# Shaping a minibinder against RimI

The target is the ribosomal protein S18 acetylase RimI from Amycolatopsis.

Target sequence: MVHVRRLTPDDARVLREIRLRALTETPENFGSLAAVERAKPDDEWRDWLRDRAWFAAFDDEDVAVALVCGWPAEREWLVFSMWVAPQARGRGVAVRLMDAVREAAEEAGAEAIGLHVFEGNDRARRVYERLGFVHTGESEVIAGKGRRNRMRLALTRE

Starting binder: SRLETFIRAVEAADLTSEQVKSLVFNFVRDVALSAKAHGESLRGVFSDDFFRQLRELEDKFEERER

Predicted complex (target, then binder):
């Protein structure tokens, strides 16, 4: 039903639209706000696409319904911006997006991927646990947002 | 600049001081990760003036709530 692909700098409009939707609909799950990101100029959206590994899932009408970002790093990539629209939930879309990030990180030679999940976001936590992420025991408090816990998935199985 | 754009956007929004602190934290992290991705020195990007402007932004919203 959906297809996943990596976004390129030519996808700036697509990224802007789904990112702002995610921030508007579930602001409690993000460290940023739609009001602030709406002001981001086109060249910064293109920089994000150039510098980071963004993936989106599209429905049969070519509408983006889910998003994830992998931030490249030498040893451990960080995952941000995981969001699935309500009408696309429960269909394994988050798993497919995470697989895309994992494959990109593996291709780049990273040893792991890591992420933070806010306490109370049990849906996301359960997905990450099923994908093999383990809690590191580290957490941080984000002013105005709450506590989020670090999780990690090792890629060095050999 | 990226900093000026961020400050203008925050000033234009109706935000609490806690929301501003969260946004500043996120913005600094984004700048740091982008600098690393481009092989740029954090010392050159994180000047005293850079942090001064962000602290002034935070102080502005804190004063509104006194």
């Amino acid at each position: 039903m959906v297809h996943v692909r990596r976004l390129t700098p030519d996808d700036a409009r697509v990224l802007r639209e789904i990112r702002l939707r995610a921030l508007t609909e579930t602001p409690e799950n993000f460290g940023s706000l739609a009001a602030v990101e709406r002001a981001k100029p086109d060249d910064e959206w293109r920089d994000w696409l150039r510098d980071r590994a963004w993936f989106a899932a599209f429905d049969d009408e070519d509408v983006a319904v889910a998003l994830v970002c992998g931030w490249p790093a030498e040893r451990e990539w960080l995952v941000f911006s995981m969001w699935v629209a309500p009408q696309a939930r429960g269909r394994g879309v988050a798993v497919r997006l995470m697989d895309a990030v994992r494959e990109a990180a593996e291709e780049a030679g990273a040893e792991a991927i890591g992420l933070h999940v806010f306490e109370g976001n049990d849906r996301a936590r359960r997905v990450y646990e099923r994908l093999g992420f383990v809690h590191t025991g580290e957490s941080e408090v984000i002013a105005g947002k709450g506590r989020r816990n670090r999780m990690r998935l090792a890629l060095t199985r050999e | 600049s990226r900093l000026e754009t961020f400050i203008r956007a925050v000033e234009a929004a109706d935000l609490t001081s806690e929301q501003v602190k969260s946004l500043v934290f996120n913005f600094v992290r984004d700048v740091a990760l982008s600098a690393k991705a481009h092989g740029e020195s954090l010392r050159g990007v994180f000047s005293d003036d850079f942090f001064r402007q962000l602290r002034e932004l935070e102080d502005k919203f804190e004063e509104r709530e006194r």

Every structure and binding outcome described here comes from computational prediction rather than measurement.

## The binder's second helix

What does Leu23→Phe do to binding? It is predicted to impair it. In the starting design, our first baseline, Leu23 on the binder's second helix nestles against the target's Ser32, Leu33 and Val36. With phenylalanine, the binder cannot be placed reliably, which suggests that a rigid ring fits this spot less well than leucine does. Leu23 stays.

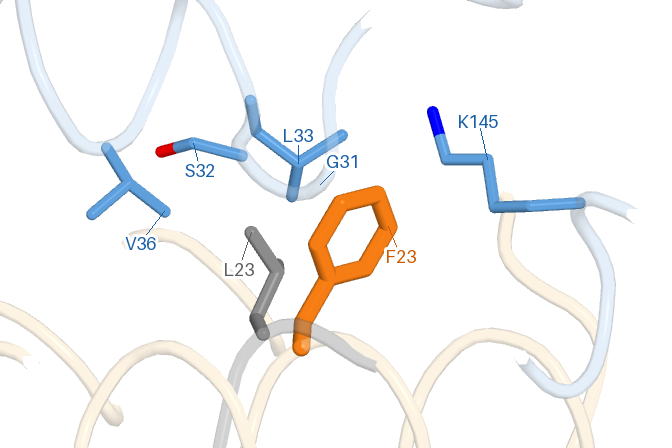
Leu23→Phe beside target Ser32, Leu33 and Val36, with the old side chain gray, the new one orange and the target's residues blue. Each close-up shows one of several predicted models, with close polar atoms joined by dashes; only those that persist from model to model count as bonds in the text.

Is Phe25→Tyr with His38→Asn bad news for binding? No, the predicted news is neutral. On the second helix, Tyr25 keeps phenylalanine's contact with target Ile142 and adds a hydrogen bond to target Glu140, which also forms a salt bridge with binder Arg29. Asn38, however, loses histidine's hydrogen bond to target Asp51 and only grazes it. Gains and losses may cancel, and the baseline stands.

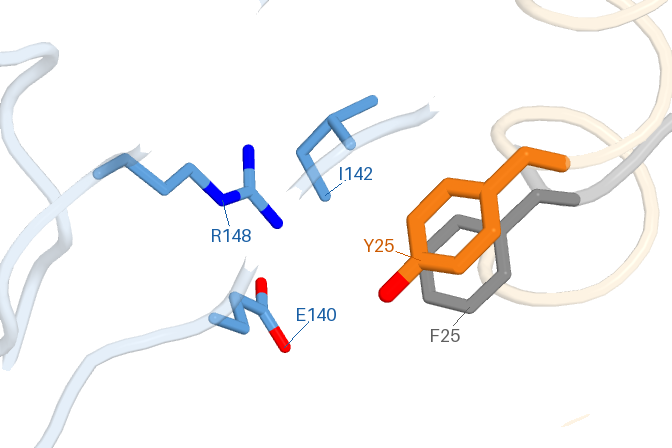
Phe25→Tyr near target Glu140, Ile142 and Arg148.

Would Asn26→Phe hurt the binder's grip? No, it is predicted to improve it. Midway along the second helix, asparagine rests on target Gly31, while phenylalanine also reaches target Ile142 and Arg148. The broad ring probably helps by covering more nonpolar surface. Elsewhere, binder Glu18 gains a hydrogen bond to the backbone of target Gly144 and binder Ser22 meets target Lys145, although binder Arg29 leaves target Phe80. This design becomes the baseline.

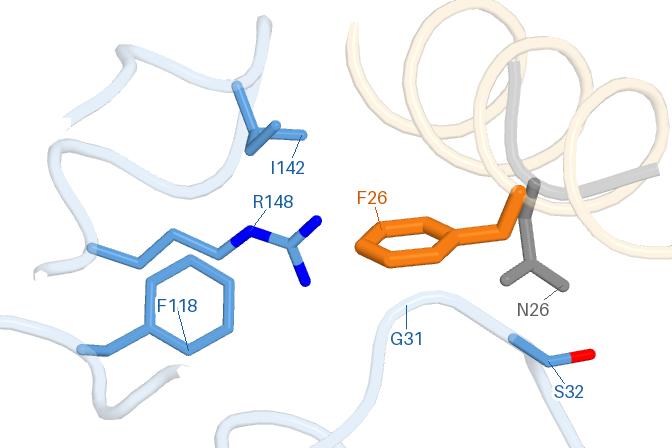
Asn26→Phe among target Gly31, Phe118, Ile142 and Arg148.

## The first helix and its neighbours

With Thr5→Gly and Glu18→Gln, does the binder hold more tightly or more loosely? Neither; it is expected to bind about as well. Thr5, on the first helix, only brushes target Ala39 and Pro41, so glycine has little contact to lose. On the second helix, Gln18 preserves the hydrogen bond to the backbone of target Gly144, a bond that needs no charge. Neither substitution is kept.

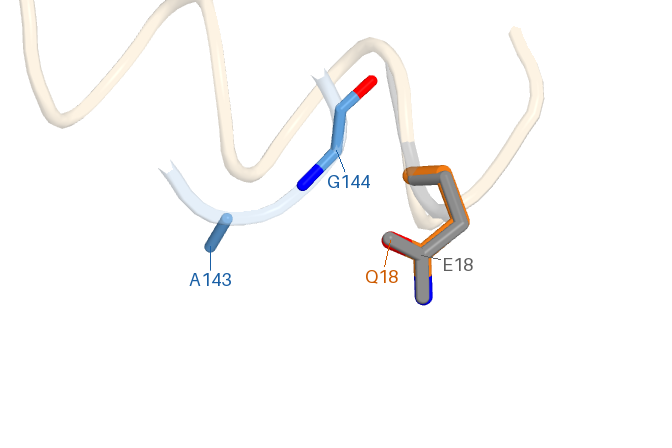
Glu18→Gln next to target Ala143 and Gly144.

What happens when Ala9→Tyr comes with Lys21→Phe? Predicted binding falls sharply. Ala9 on the first helix lies against target Val36, and Lys21 on the second against target Ala143. The variant has no dependable placement on the target. Crowding by the new rings is plausible, especially where a small alanine sat, but this step cannot separate their effects. Both are dropped.

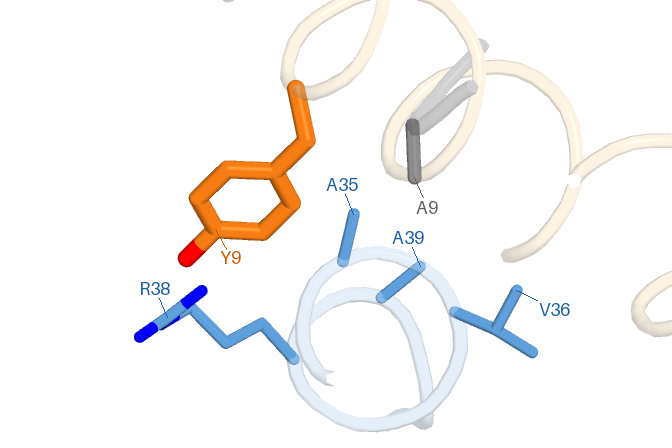
Ala9→Tyr facing target Ala35, Val36, Arg38 and Ala39.

## Around the target's Trp71 and Val36

Is the binder's Leu33→Phe bad news? No, it is very good news: predicted binding rises greatly. Leucine, late in the second helix, touches target Trp71 and Phe80. Phenylalanine gives up Phe80 but spreads across the target's Asp51, Arg52, Trp71 and Pro72, where tryptophan, proline and arginine all offer surfaces that suit an aromatic ring.

The neighbours may contribute too. Binder Asp30 now leans on target Trp48 and makes a backbone hydrogen bond with target Arg52, to which binder Ser34 also hydrogen-bonds. Phe33 joins the baseline.

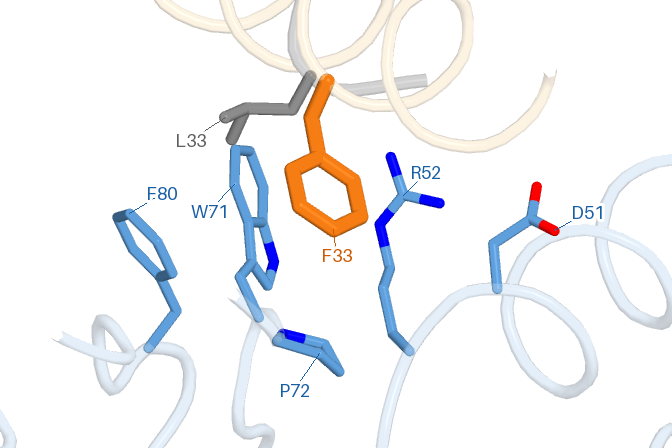
Binder Leu33→Phe with target Asp51, Arg52, Trp71, Pro72 and Phe80.

Would Val10→Tyr hurt the binder's grip? Yes, it is predicted to weaken it severely. Val10 on the first helix meets target Val36 in a compact hydrophobic contact. No trustworthy bound arrangement emerges with tyrosine, perhaps because its long, polar-tipped side chain lacks room here. Val10 remains.

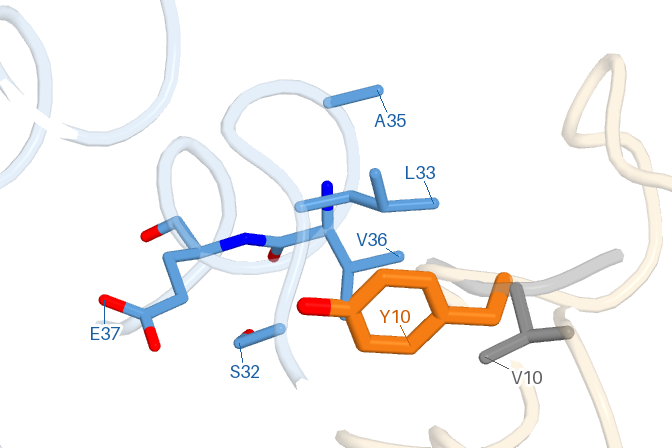
Val10→Tyr, overlaid on the earlier design's pose, near target Leu33, Val36 and Glu37.

## Near the target's Gly144 and Asp51

Does Glu18→Ile bind more tightly or more loosely than the baseline? Neither; modelled binding is about the same. In this baseline Glu18 simply rests against target Gly144, and isoleucine does likewise, so the contact seems indifferent to charge. A salt bridge appears between binder Arg29 and target Glu140 without evident benefit. Glu18 is retained.

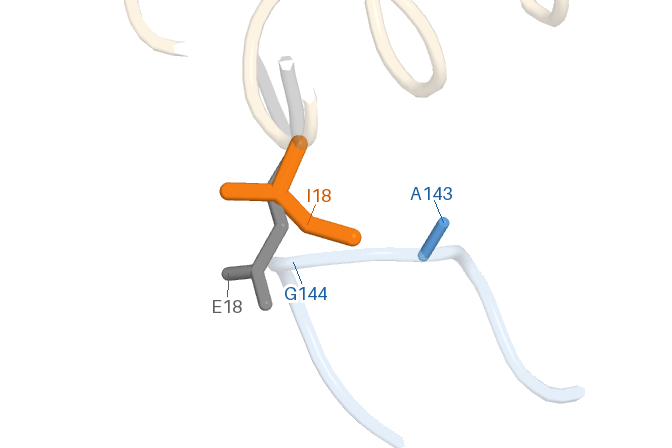
Glu18→Ile beside target Ala143 and Gly144.

What does His38→Glu do to binding? It leaves predicted binding essentially unchanged. His38, toward the end of the second helix, hydrogen-bonds to target Asp51. Glutamate loses that bond and puts a negative charge near target Asp47 and Asp51. That looks unfavorable, so the contacts do not explain the result. The baseline stays as it is.

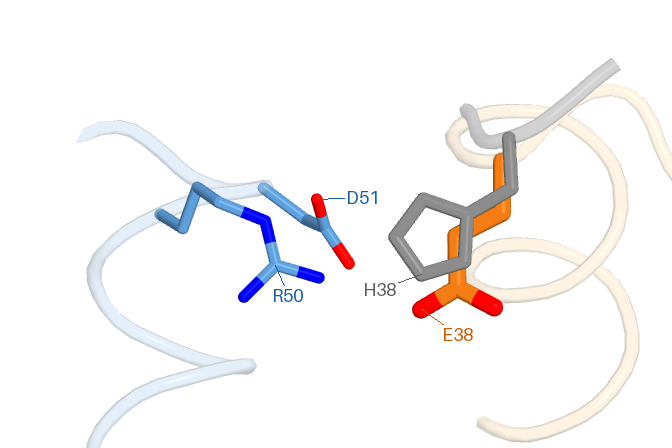
His38→Glu near target Arg50 and Asp51.

Is the binder's Phe33→Leu with His38→Arg bad news? Yes, predicted binding suffers. Arg38 replaces histidine's hydrogen bond with salt bridges to target Asp47 and Asp51, but leucine retains only target Trp71 from the ring's partners. Binder Asp30 loses its backbone hydrogen bond with target Arg52, and binder Gln19 parts from target Leu33. Given what Phe33 achieved alone, its removal is the likelier cause. The pair is discarded.

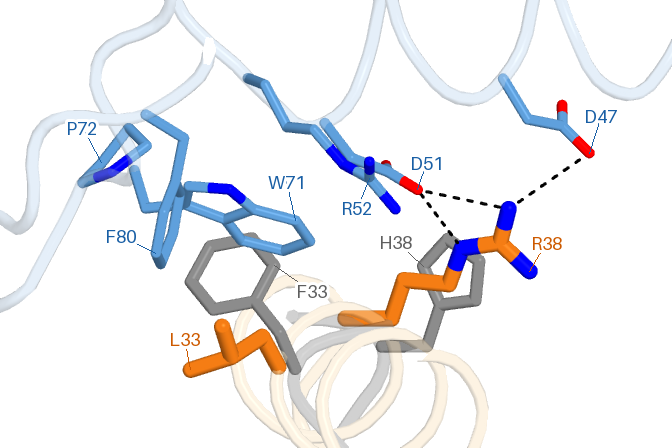
Binder Phe33→Leu and His38→Arg with target Asp47, Asp51, Arg52, Trp71 and Pro72.

## Along the target from Gly31 to Arg52

Would Thr5→Met loosen the binder's grip? Yes, the prediction is weaker binding. Threonine on the first helix skims target Ala39, Pro41 and Glu44, whereas methionine settles onto Pro41. Meanwhile binder Arg2 moves away from the like-charged target Lys40, and binder Phe33 loses target Pro72. The longer side chain may shift the binder enough to cost more than it gains. Thr5 stays.

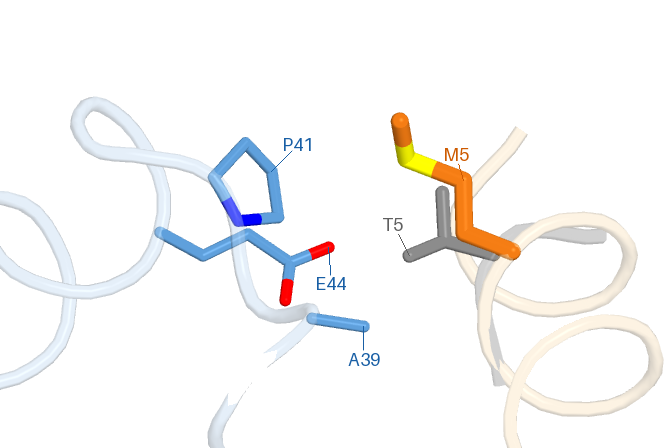
Thr5→Met beside target Ala39, Pro41 and Glu44.

Do Leu23→Trp and Phe26→Thr together make binding tighter or looser? Much looser, according to the prediction. In the baseline, Leu23 covers target Ser32, Leu33 and Val36, and Phe26 covers target Gly31, Ile142 and Arg148. The variant finds no convincing position. Earlier steps suggest that both extra bulk at 23 and loss of the ring at 26 could hurt, but their shares are unknown. Neither is carried forward.

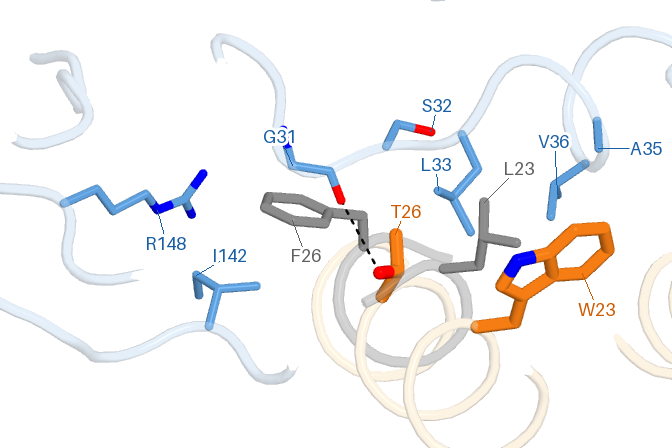
Leu23→Trp and Phe26→Thr among target Gly31, Ser32, Leu33, Val36, Ile142 and Arg148.

How does Asp30→Ile affect binding? It badly impairs predicted binding. From the second helix, Asp30 hydrogen-bonds to target Trp48 and engages target Arg52 through a salt bridge and a backbone hydrogen bond. Isoleucine's side chain offers neither charge nor a hydrogen-bond acceptor, which probably explains why the modelled complex becomes uncertain. Asp30 is kept.

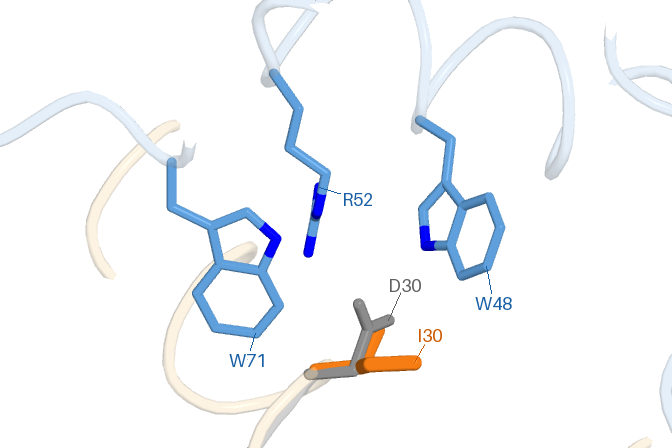
Asp30→Ile, overlaid on the earlier design's pose, with target Trp48, Arg52 and Trp71.

## The binder's third and second helices

Does Gln53→Arg spell trouble? No, the prediction is neutral. This position on the third helix makes no lasting contact with the target as either residue, so the added charge apparently has nothing to act on. The baseline is unchanged.

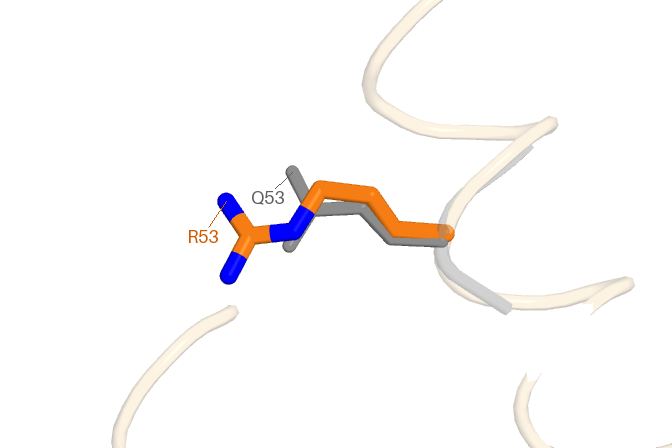
Gln53→Arg, with no target residue near enough to show.

Would Arg29→Gln with His38→Arg hurt the binder's grip? No, it is expected to improve it. On the second helix, Arg29 holds a positive charge near target Arg148. Neutral glutamine instead hydrogen-bonds to that arginine and lies against target Trp71 and Phe80. Arg38 exchanges histidine's hydrogen bond to target Asp51 for salt bridges with target Asp47 and Asp51.

Elsewhere, binder Thr5 settles on target Ala39, and binder Phe25 takes over from Phe26 against target Arg148. Both substitutions plausibly improve the match of charges, but neither is tested alone. They enter the baseline together.

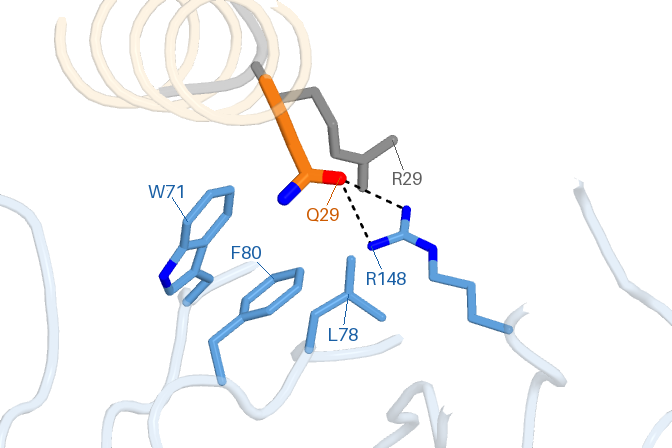
Arg29→Gln among target Trp71, Leu78, Phe80 and Arg148.

## The binder's loops and the start of its second helix

Is binding tighter or looser with Ala13→Leu? Neither; it is predicted to be about as good. In the loop after the first helix, leucine turns alanine's faint touch on target Ala35 into a fuller contact, but binder Val10 loses target Val36. One contact may simply replace the other. Ala13 stays.

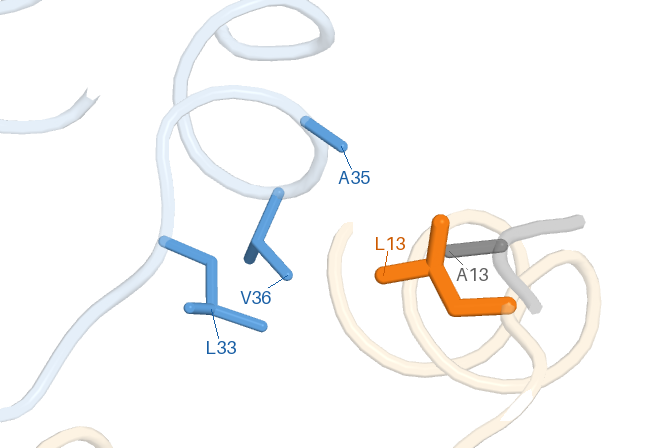
Ala13→Leu near target Leu33, Ala35 and Val36.

What does Glu18→Leu do to binding? It leaves computed binding about where it was. Glutamate now hardly reaches target Gly144, and leucine sits more fully against it. Binder Arg38 gains packing against target Asp47, while binder Phe25 loses target Arg148. Position 18 again seems tolerant, and the substitution is not adopted.

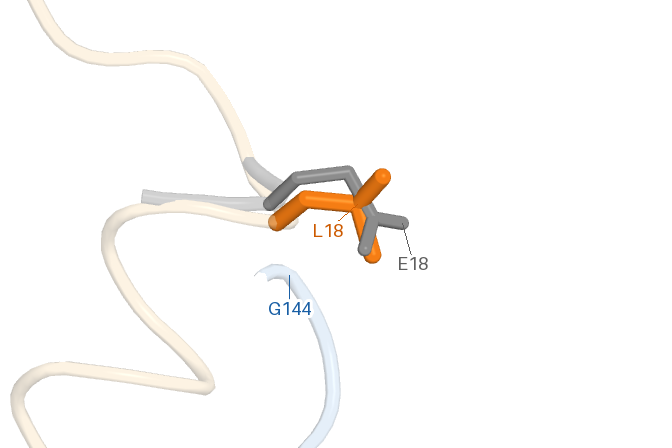
Glu18→Leu beside target Gly144.

Is Gly44→Glu bad news for binding? No, its predicted effect is neutral. Neither residue keeps in touch with the target from this binder loop, which seems able to accept a charged side chain. The baseline keeps Gly44.

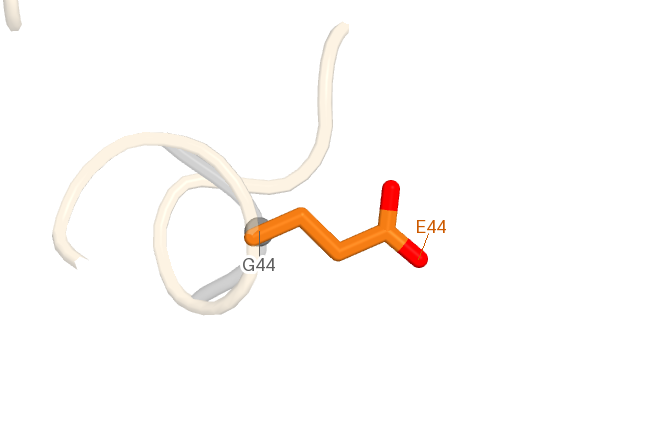
Gly44→Glu, with no target residue close enough to appear.

Would Ser17→Ala weaken the binder's grip? No, binding is expected to hold steady. Early in the second helix, neither serine nor alanine consistently contacts the target, so removing the hydroxyl probably costs the interface nothing. Ser17 remains.

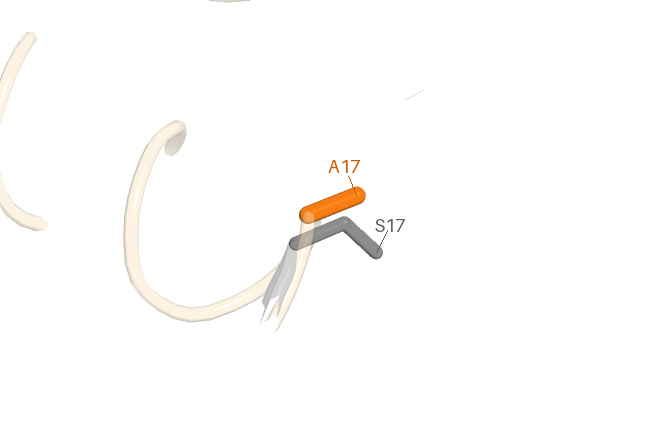
Ser17→Ala, with no target residue within drawing range.

## The whole interface

The best design carries Asn26→Phe, Arg29→Gln, Leu33→Phe and His38→Arg. It is predicted to bind far better than the starting design, and its interface is modelled with confidence.

Final binder: SRLETFIRAVEAADLTSEQVKSLVFFFVQDVAFSAKARGESLRGVFSDDFFRQLRELEDKFEERER

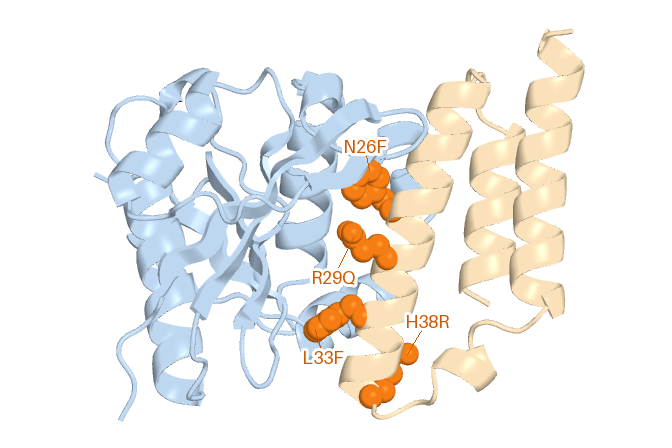
The final complex, with the target pale blue, the binder pale orange and the side chains that differ from the start as orange spheres.

The predictions favor a binder whose second helix carries most of the interface. It should present phenylalanine at 26, against target Gly31 and Ile142, and at 33, against target Arg52, Trp71 and Pro72. Between them, Asp30 supplies an acidic partner for target Trp48 and Arg52. A neutral Gln29 beside target Arg148 and a positive Arg38 beside target Asp47 and Asp51 are favored as a pair, although position 38 tolerates even an acidic residue.

Around target Val36, the predictions favor keeping the binder's modest aliphatic side chains: Val10, Leu23 and, on less direct evidence, Ala9. They argue against aromatic rings there, methionine at binder position 5 and isoleucine in place of Asp30. The substitutions tried at binder positions 13, 17, 18, 44 and 53 make little predicted difference.